# Mutating a minibinder against a phage head-tail connector protein

A proline set between two phenylalanines marks this site on the gp6-like head-tail connector protein of Acinetobacter. The binder, a 94-residue miniprotein, meets it with its first helix, β-strands and loops.

Target sequence: MSVLTISEAKSHQKIDDDDDSEILSKLESAELMAARFMGRYFYANEADKNAGLEEVANILNEAKTKANQFEENARNANDQEEREFYMNQAKQILYESRTEASMRINGVVINPVIRAGVLLTFGFLYETREATAELPVSAENTLFPFRINLGV

Starting binder: DELREYAEEVVEELKKSLKDYKLLALAVLPGPKNSKIYSINARAKDPRSGREYYMNFSIRQIGKGRFRMVAVKTYDPNGEEFAEKAVDAVRAMQ

Backbone model:
């Protein structure tokens, strides 16, 4: 489910005749790429932002439970290599959960500038045949003023 | 005048959202087919590093409710060409 509409994405790229499912997939990808670049999820409105905040406790608690399981596996490991593997898994889960929590805590209601950055990203994804992990420079410049977690 | 209202909304959102924000210039430039381009120069402070940076947002309307925006960023404001890059790019967009 996307914050921007398929209609907005189609209007931006002047798409008349294409598969809405594929357009939505690329739009959702563009939104996630923009959010990860800024270090913040963005939302259609304050109610959605507040709903995201309410998920933070569950995100952290579930990650803690999984990390504790890996830490127990590490304590029972047969050698140092296996122990380090499990401890690294625990660290990764906690790190990912803190990132997901932080992005919700620092969430923002969408505005014209963020919308423009997402649409530039969508346009790039739509015009290429291959997915990419990186924003085009034009989208980065547009979103940069809203970026809060540089170097995360 | 949809374009002016859109540009003013962008300025207000930057002002609302950015640390130590200052609008440096708002220019209206000629675009294709007697259209207008709004060119916004501003500066702000990156809250993580404390560095000042400068930005230009150049905005053009391509239809009713349809806009294109190009942004550039620099830490060195002495090169006036950074704003021209955004203007030139937005002028060429479809």
């Amino acid at each position: 489910m996307s914050v921007l509409t398929i209609s907005e994405a189609k209007s931006h790229q002047k798409i008349d005749d294409d598969d809405d499912s594929e357009i939505l997939s690329k739009l959702e990808s563009a939104e996630l790429m923009a959010a990860r670049f800024m270090g913040r999820y963005f939302y259609a409105n304050e109610a959605d932002k507040n709903a995201g905040l309410e998920e933070v406790a569950n995100i952290l608690n579930e990650a803690k439970t999984k990390a504790n399981q890996f830490e127990e596996n590490a304590r029972n490991a047969n050698d140092q290599e296996e122990r380090e593997f499990y401890m690294n898994q625990a660290k990764q889960i906690l790190y990912e959960s803190r990132t997901e929590a932080s992005m919700r805590i620092n969430g923002v209601v969408i505005n014209p500038v963020i919308r423009a950055g997402v649409l530039l990203t969508f346009g790039f994804l739509y015009e290429t045949r291959e997915a990419t992990a990186e924003l085009p420079v034009s989208a980065e410049n547009t979103l940069f003023p809203f970026r809060i977690n540089l170097g995360v | 005048d949809e374009l002016r209202e859109y540009a003013e909304e962008v300025v207000e959102e930057l002002k609302k959202s950015l640390k130590d924000y200052k609008l440096l210039a708002l220019a209206v430039l000629p675009g294709p087919k007697n259209s207008k381009i709004y060119s916004i120069n501003a500066r702000a402070k990156d809250p993580r590093s404390g560095r000042e940076y400068y930005m230009n947002f150049s905005i053009r309307q391509i239809g009713k409710g349809r806009f294109r925006m190009v942004a550039v960023k620099t830490y060195d404001p002495n090169g006036e060409e950074f704003a021209e890059k955004a203007v030139d790019a937005v002028r060429a967009m479809q």

All structures and effects here come from computational prediction, and none has been confirmed by experiment. Each mutant is built on the best design so far and compared with it. Residues belong to the binder unless marked as the target's.

## 1. Phe57→Leu

Phe57→Leu is expected to reduce affinity sharply. From strand 3, the phenylalanine lies against target Val113, Thr142 and Pro145, whereas the mutant cannot be placed reliably on the target. Leucine is probably too small to span that patch.

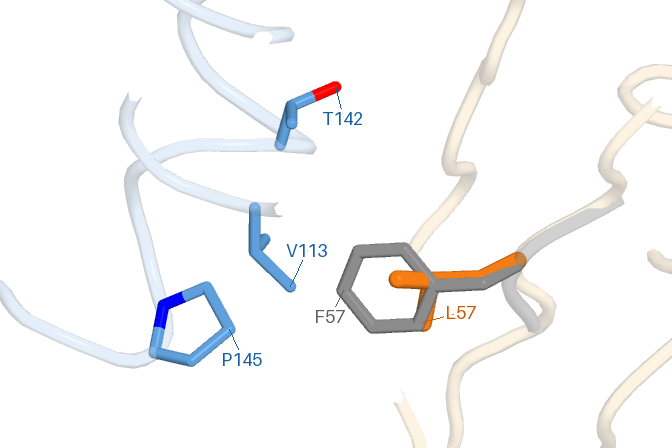
Phe57→Leu beside target Val113, Thr142 and Pro145, with the old side chain gray, the new one orange and target residues blue. Each close-up shows one of several predicted models, with close polar atoms joined by dashes; the discussion ignores those that don't recur across predictions.

## 2. Arg48→Lys

Arg48→Lys brings a large predicted loss. The loop arginine rests on target Asn149, but lysine finds no lasting partner. Met55 gains target Pro145 while Phe57 loses target Thr142. Since the charge is preserved, lost packing may be the cause.

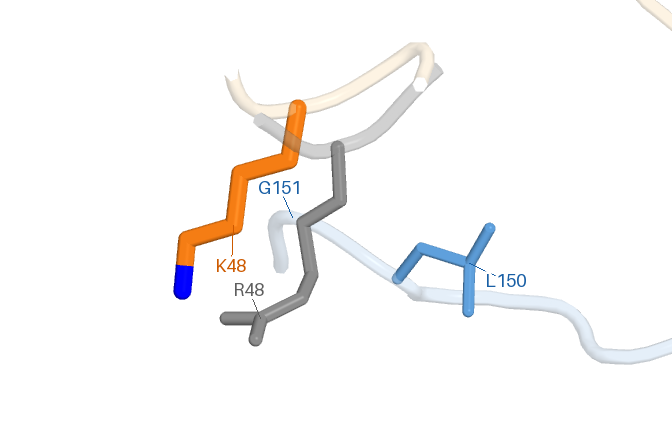
Arg48→Lys near target Leu150 and Gly151, with the old binder laid onto the new pose.

## 3. Arg48→Ile and Arg66→Glu

Together, Arg48→Ile and Arg66→Glu are predicted to be tolerated. Isoleucine keeps the contact with target Asn149. On strand 4, glutamate still hydrogen-bonds to target Ser11, giving up arginine's bond to that residue's backbone but removing a like charge near target Lys14. These effects may cancel, and neither mutation is kept.

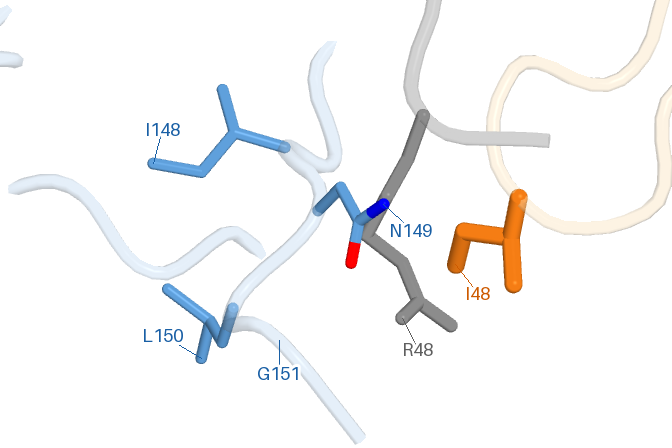
Arg48→Ile beside target Ile148, Asn149, Leu150 and Gly151.

## 4. Tyr53→Leu

Tyr53→Leu is computed to be unfavorable. Both side chains reach target Phe144 from strand 3, but Phe57 loses target Thr142, and a new hydrogen bond from Arg68 to the backbone of target Ser11 does not compensate. An aromatic ring probably covers the target's phenylalanine better.

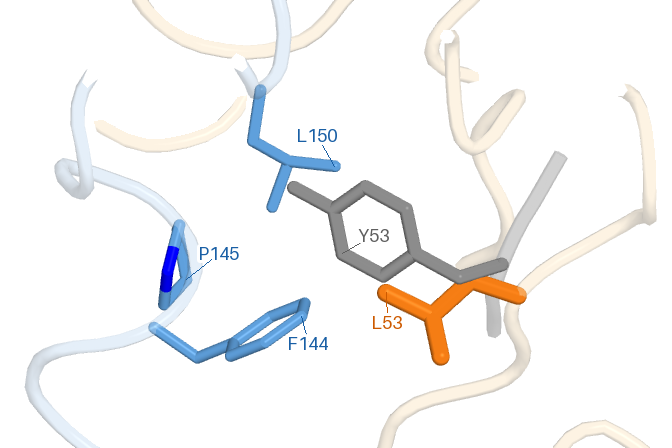
Tyr53→Leu with target Phe144, Pro145 and Leu150.

## 5. Glu13→Ala

Glu13→Ala is expected to enhance affinity. This helix 1 position touches target Asn111 before and after, so the contacts do not explain the gain. Alanine favors helices and may spare the cost of burying a carboxylate. The mutant becomes the best design so far.

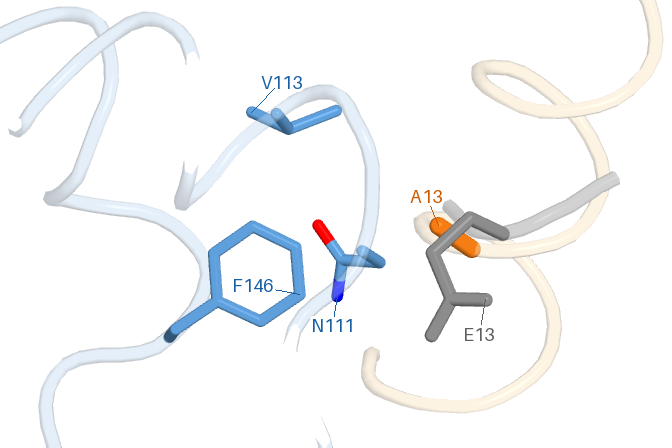
Glu13→Ala with target Asn111, Val113 and Phe146.

## 6. Leu18→Ile and Arg68→Tyr

Leu18→Ile with Arg68→Tyr leaves predicted affinity about the same. Isoleucine takes over leucine's contact with target Pro145, while tyrosine drops the hydrogen bond to the backbone of target His12 and finds no stable replacement. Met55 gains target Pro145, and Met69 loses target Ala116. The pair is not kept.

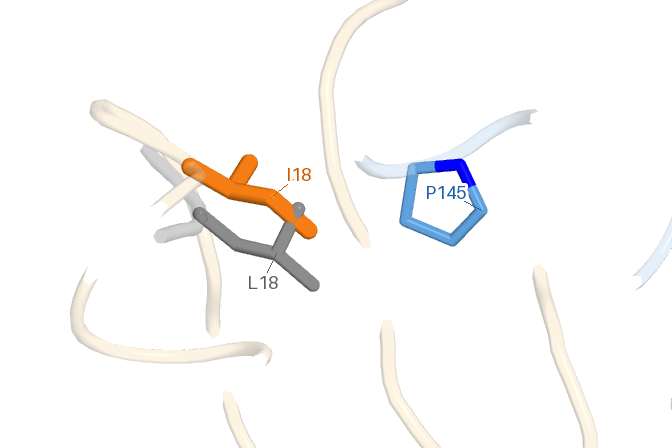
Leu18→Ile next to target Pro145.

## 7. Leu18→Phe

A predicted loss follows Leu18→Phe. This loop residue still meets target Pro145, now joined by Met55, but Phe57 loses target Val113. The ring may crowd a space suited to leucine or isoleucine.

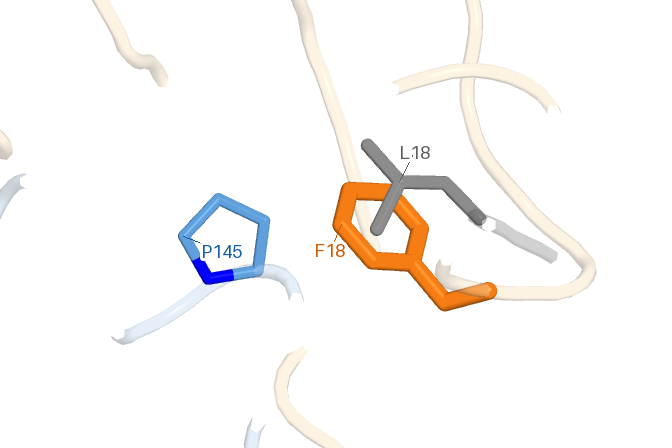
Leu18→Phe next to target Pro145.

## 8. Tyr75→His

Tyr75→His is computed to be neutral and is left behind. The loop tyrosine only grazes target Phe144, and histidine makes no persistent contact, so there is apparently little to lose.

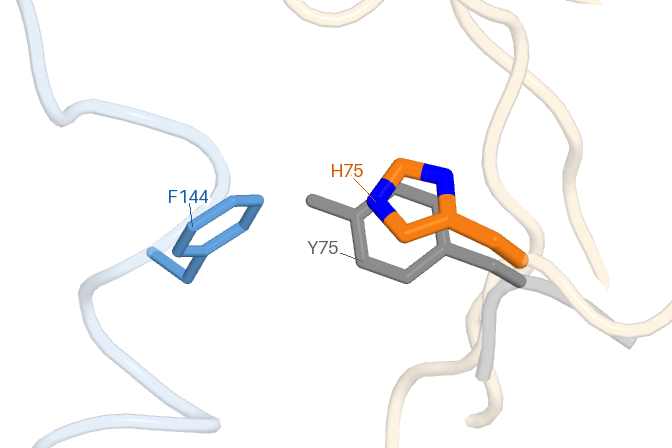
Tyr75→His near target Phe144.

## 9. Asp46→Trp

Asp46→Trp is predicted to be severely damaging. Either residue contacts target Phe144 from strand 2, but with tryptophan, Arg48 leaves target Arg147 and Phe57 leaves target Thr142. The bulky indole may displace its neighbors, and it removes a negative charge that could offset the two arginines.

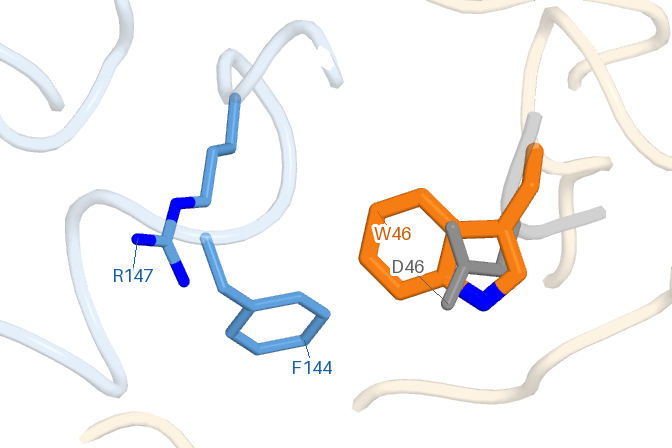
Asp46→Trp with target Phe144 and Arg147.

## 10. Glu9→Arg

Glu9→Arg produces no clear predicted change and is not kept. Both side chains lie along target Pro112, although Arg48 loses target Asn149. This helix 1 contact seems indifferent to the sign of the charge.

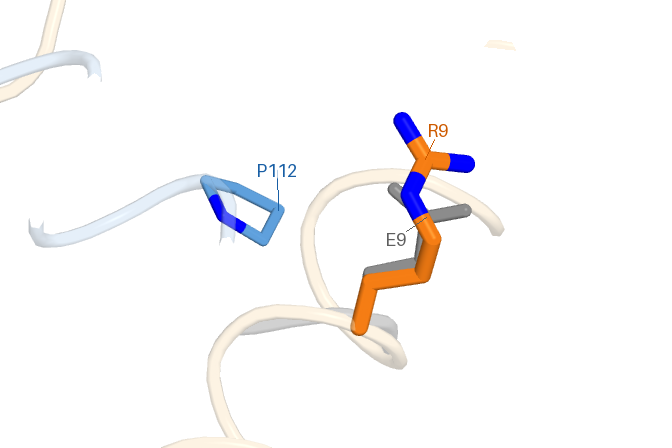
Glu9→Arg against target Pro112.

## 11. Asp46→Gly

Asp46→Gly is computed to be strongly unfavorable. Glycine gives up target Phe144 and merely brushes target Leu150. Pro47 and Tyr53 pick up that leucine, and Arg48 hydrogen-bonds to target Asn149, but Arg48 parts from target Arg147 and Arg68 loses its bond to target His12. With both a larger and a smaller replacement faring badly, aspartate's size or charge probably matters.

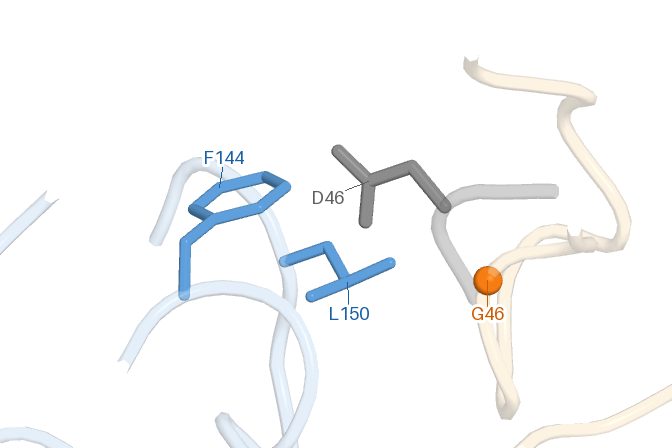
Asp46→Gly with target Phe144 and Leu150.

## 12. Glu9→Arg and Gln94→Pro

Combining Glu9→Arg with Gln94→Pro is expected to reduce affinity. Position 9 stays on target Pro112, and the terminal residue still only skims target Lys14. Arg48 no longer lies against target Arg147, nor Met69 against target Ala116. Since Glu9→Arg alone is neutral, the loss points to the proline or to the pairing.

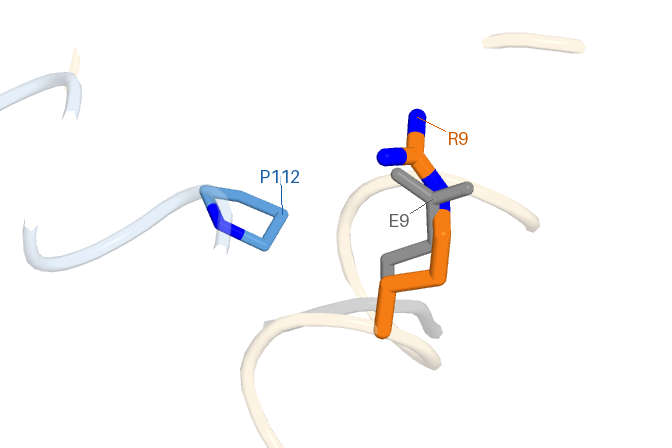
Glu9→Arg against target Pro112 in the double mutant.

## 13. Ser17→Asn and Gln94→Arg

Ser17→Asn with Gln94→Arg is predicted to be advantageous. Like serine, asparagine sits against target Phe146 from helix 1, while position 94 remains at the fringe of target Lys14. Leu14 loses target Pro145. These contacts offer no clear reason for the gain, and neither mutation can be credited alone. Both join Ala13 in the best design so far.

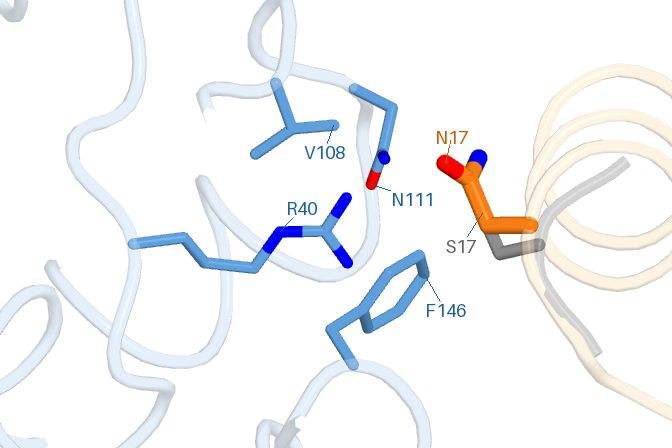
Ser17→Asn among target Arg40, Val108, Asn111 and Phe146.

## 14. Arg48→Ile and Phe57→Tyr

Predicted affinity holds level with Arg48→Ile and Phe57→Tyr. Isoleucine keeps arginine's contacts with target Arg147, Ile148 and Asn149 without the like charge, and Asp46 forms a salt bridge with target Arg147. Tyrosine retains target Val113 and Thr142 and hydrogen-bonds to the latter's backbone, while target Pro145 passes to Tyr53. The new polar contacts yield no net benefit, and the pair is set aside.

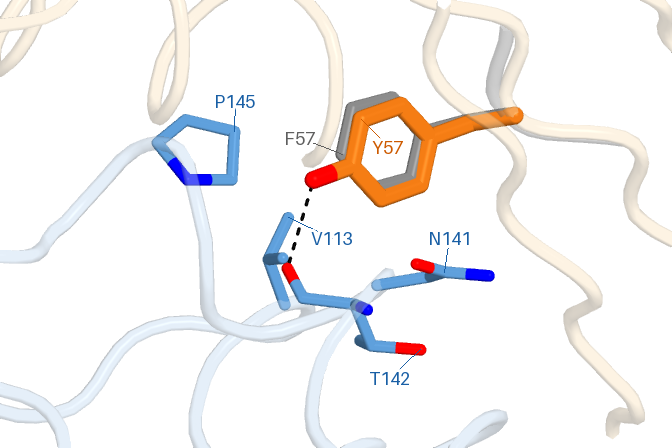
Phe57→Tyr in the double mutant, with target Val113, Asn141, Thr142 and Pro145.

## 15. Phe57→Tyr

Alone, Phe57→Tyr is predicted to be tolerated, and it is not carried forward. The ring keeps target Val113, Thr142 and Pro145 and adds the backbone hydrogen bond to target Thr142, while Tyr53 also reaches the proline. Given the leucine result, the aromatic ring seems to matter more than the hydroxyl.

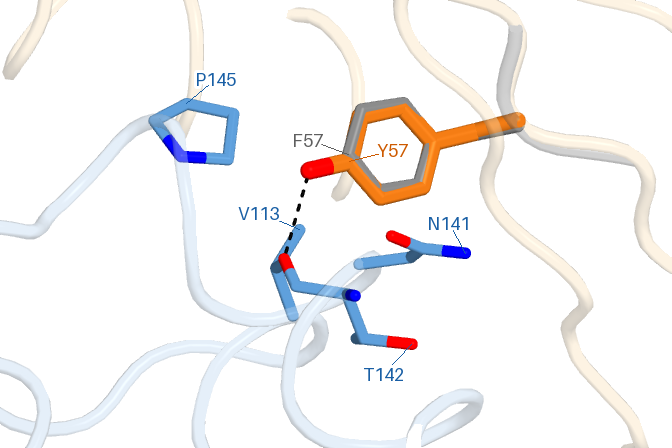
Phe57→Tyr with target Val113, Asn141, Thr142 and Pro145.

## 16. Arg48→Ile

Arg48→Ile by itself is computed to be neutral, so arginine stays. Isoleucine covers the same target Arg147, Ile148 and Asn149, and removing the like charge brings no evident reward. Taken with the lysine result, this suggests that packing counts for more than charge here.

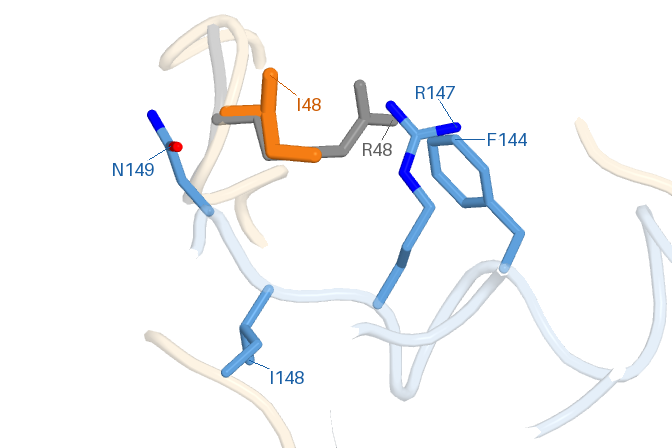
Arg48→Ile with target Phe144, Arg147, Ile148 and Asn149.

## 17. Glu9→Ser and Ala71→Val

Glu9→Ser with Ala71→Val makes little predicted difference. Serine hardly reaches target Pro112. On strand 4, valine still meets target Asn141 and Thr142 but lacks alanine's backbone hydrogen bond to the asparagine. Leu18 replaces Leu14 on target Phe146, and Phe57 loses target Thr142 and Pro145. The contacts do not explain why these losses cost so little, and the pair is not kept.

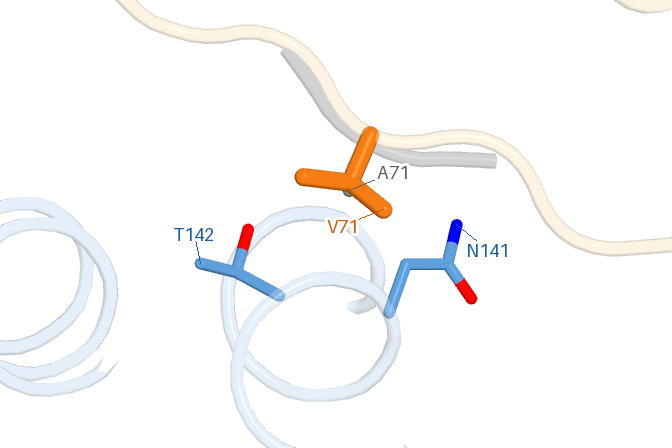
Ala71→Val beside target Asn141 and Thr142.

## The final design

The best design overall is mutant 13, carrying Glu13→Ala, Ser17→Asn and Gln94→Arg. It is expected to bind far better than the starting design, and its interface is modelled with confidence.

Final binder: DELREYAEEVVEALKKNLKDYKLLALAVLPGPKNSKIYSINARAKDPRSGREYYMNFSIRQIGKGRFRMVAVKTYDPNGEEFAEKAVDAVRAMR

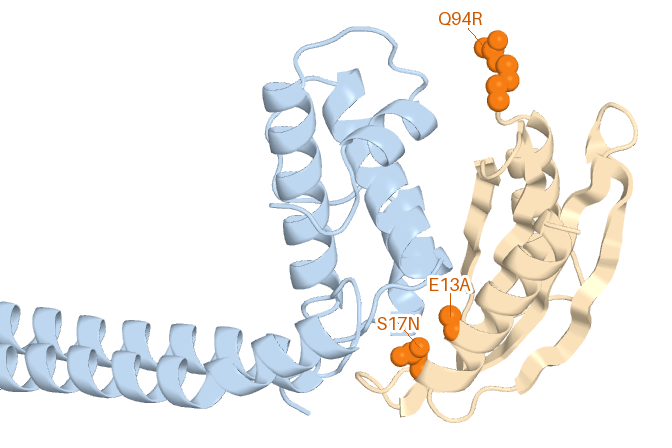
The whole final complex, with the target pale blue, the binder pale orange and the side chains that differ from the start as orange spheres.

## What this target wants

The predictions favor an aromatic ring at binder position 57, either phenylalanine or tyrosine, over target Val113, Thr142 and Pro145. Beside target Phe144 they favor Tyr53 and Asp46. Position 48 suits arginine or isoleucine, both of which lie along target Arg147 to Asn149, and position 18 suits a branched aliphatic side chain against target Pro145.

On helix 1, the predictions prefer alanine to glutamate at position 13, facing target Asn111. Asn17, against target Phe146, is favored together with Arg94. Positions 9 and 75 appear permissive, and individual hydrogen bonds from strand 4 can be lost in double mutants at little computed cost.

The predictions argue most strongly against leucine at 57, lysine at 48, and tryptophan or glycine at 46. They also disfavor leucine at 53, phenylalanine at 18, and proline at 94 when paired with Arg9.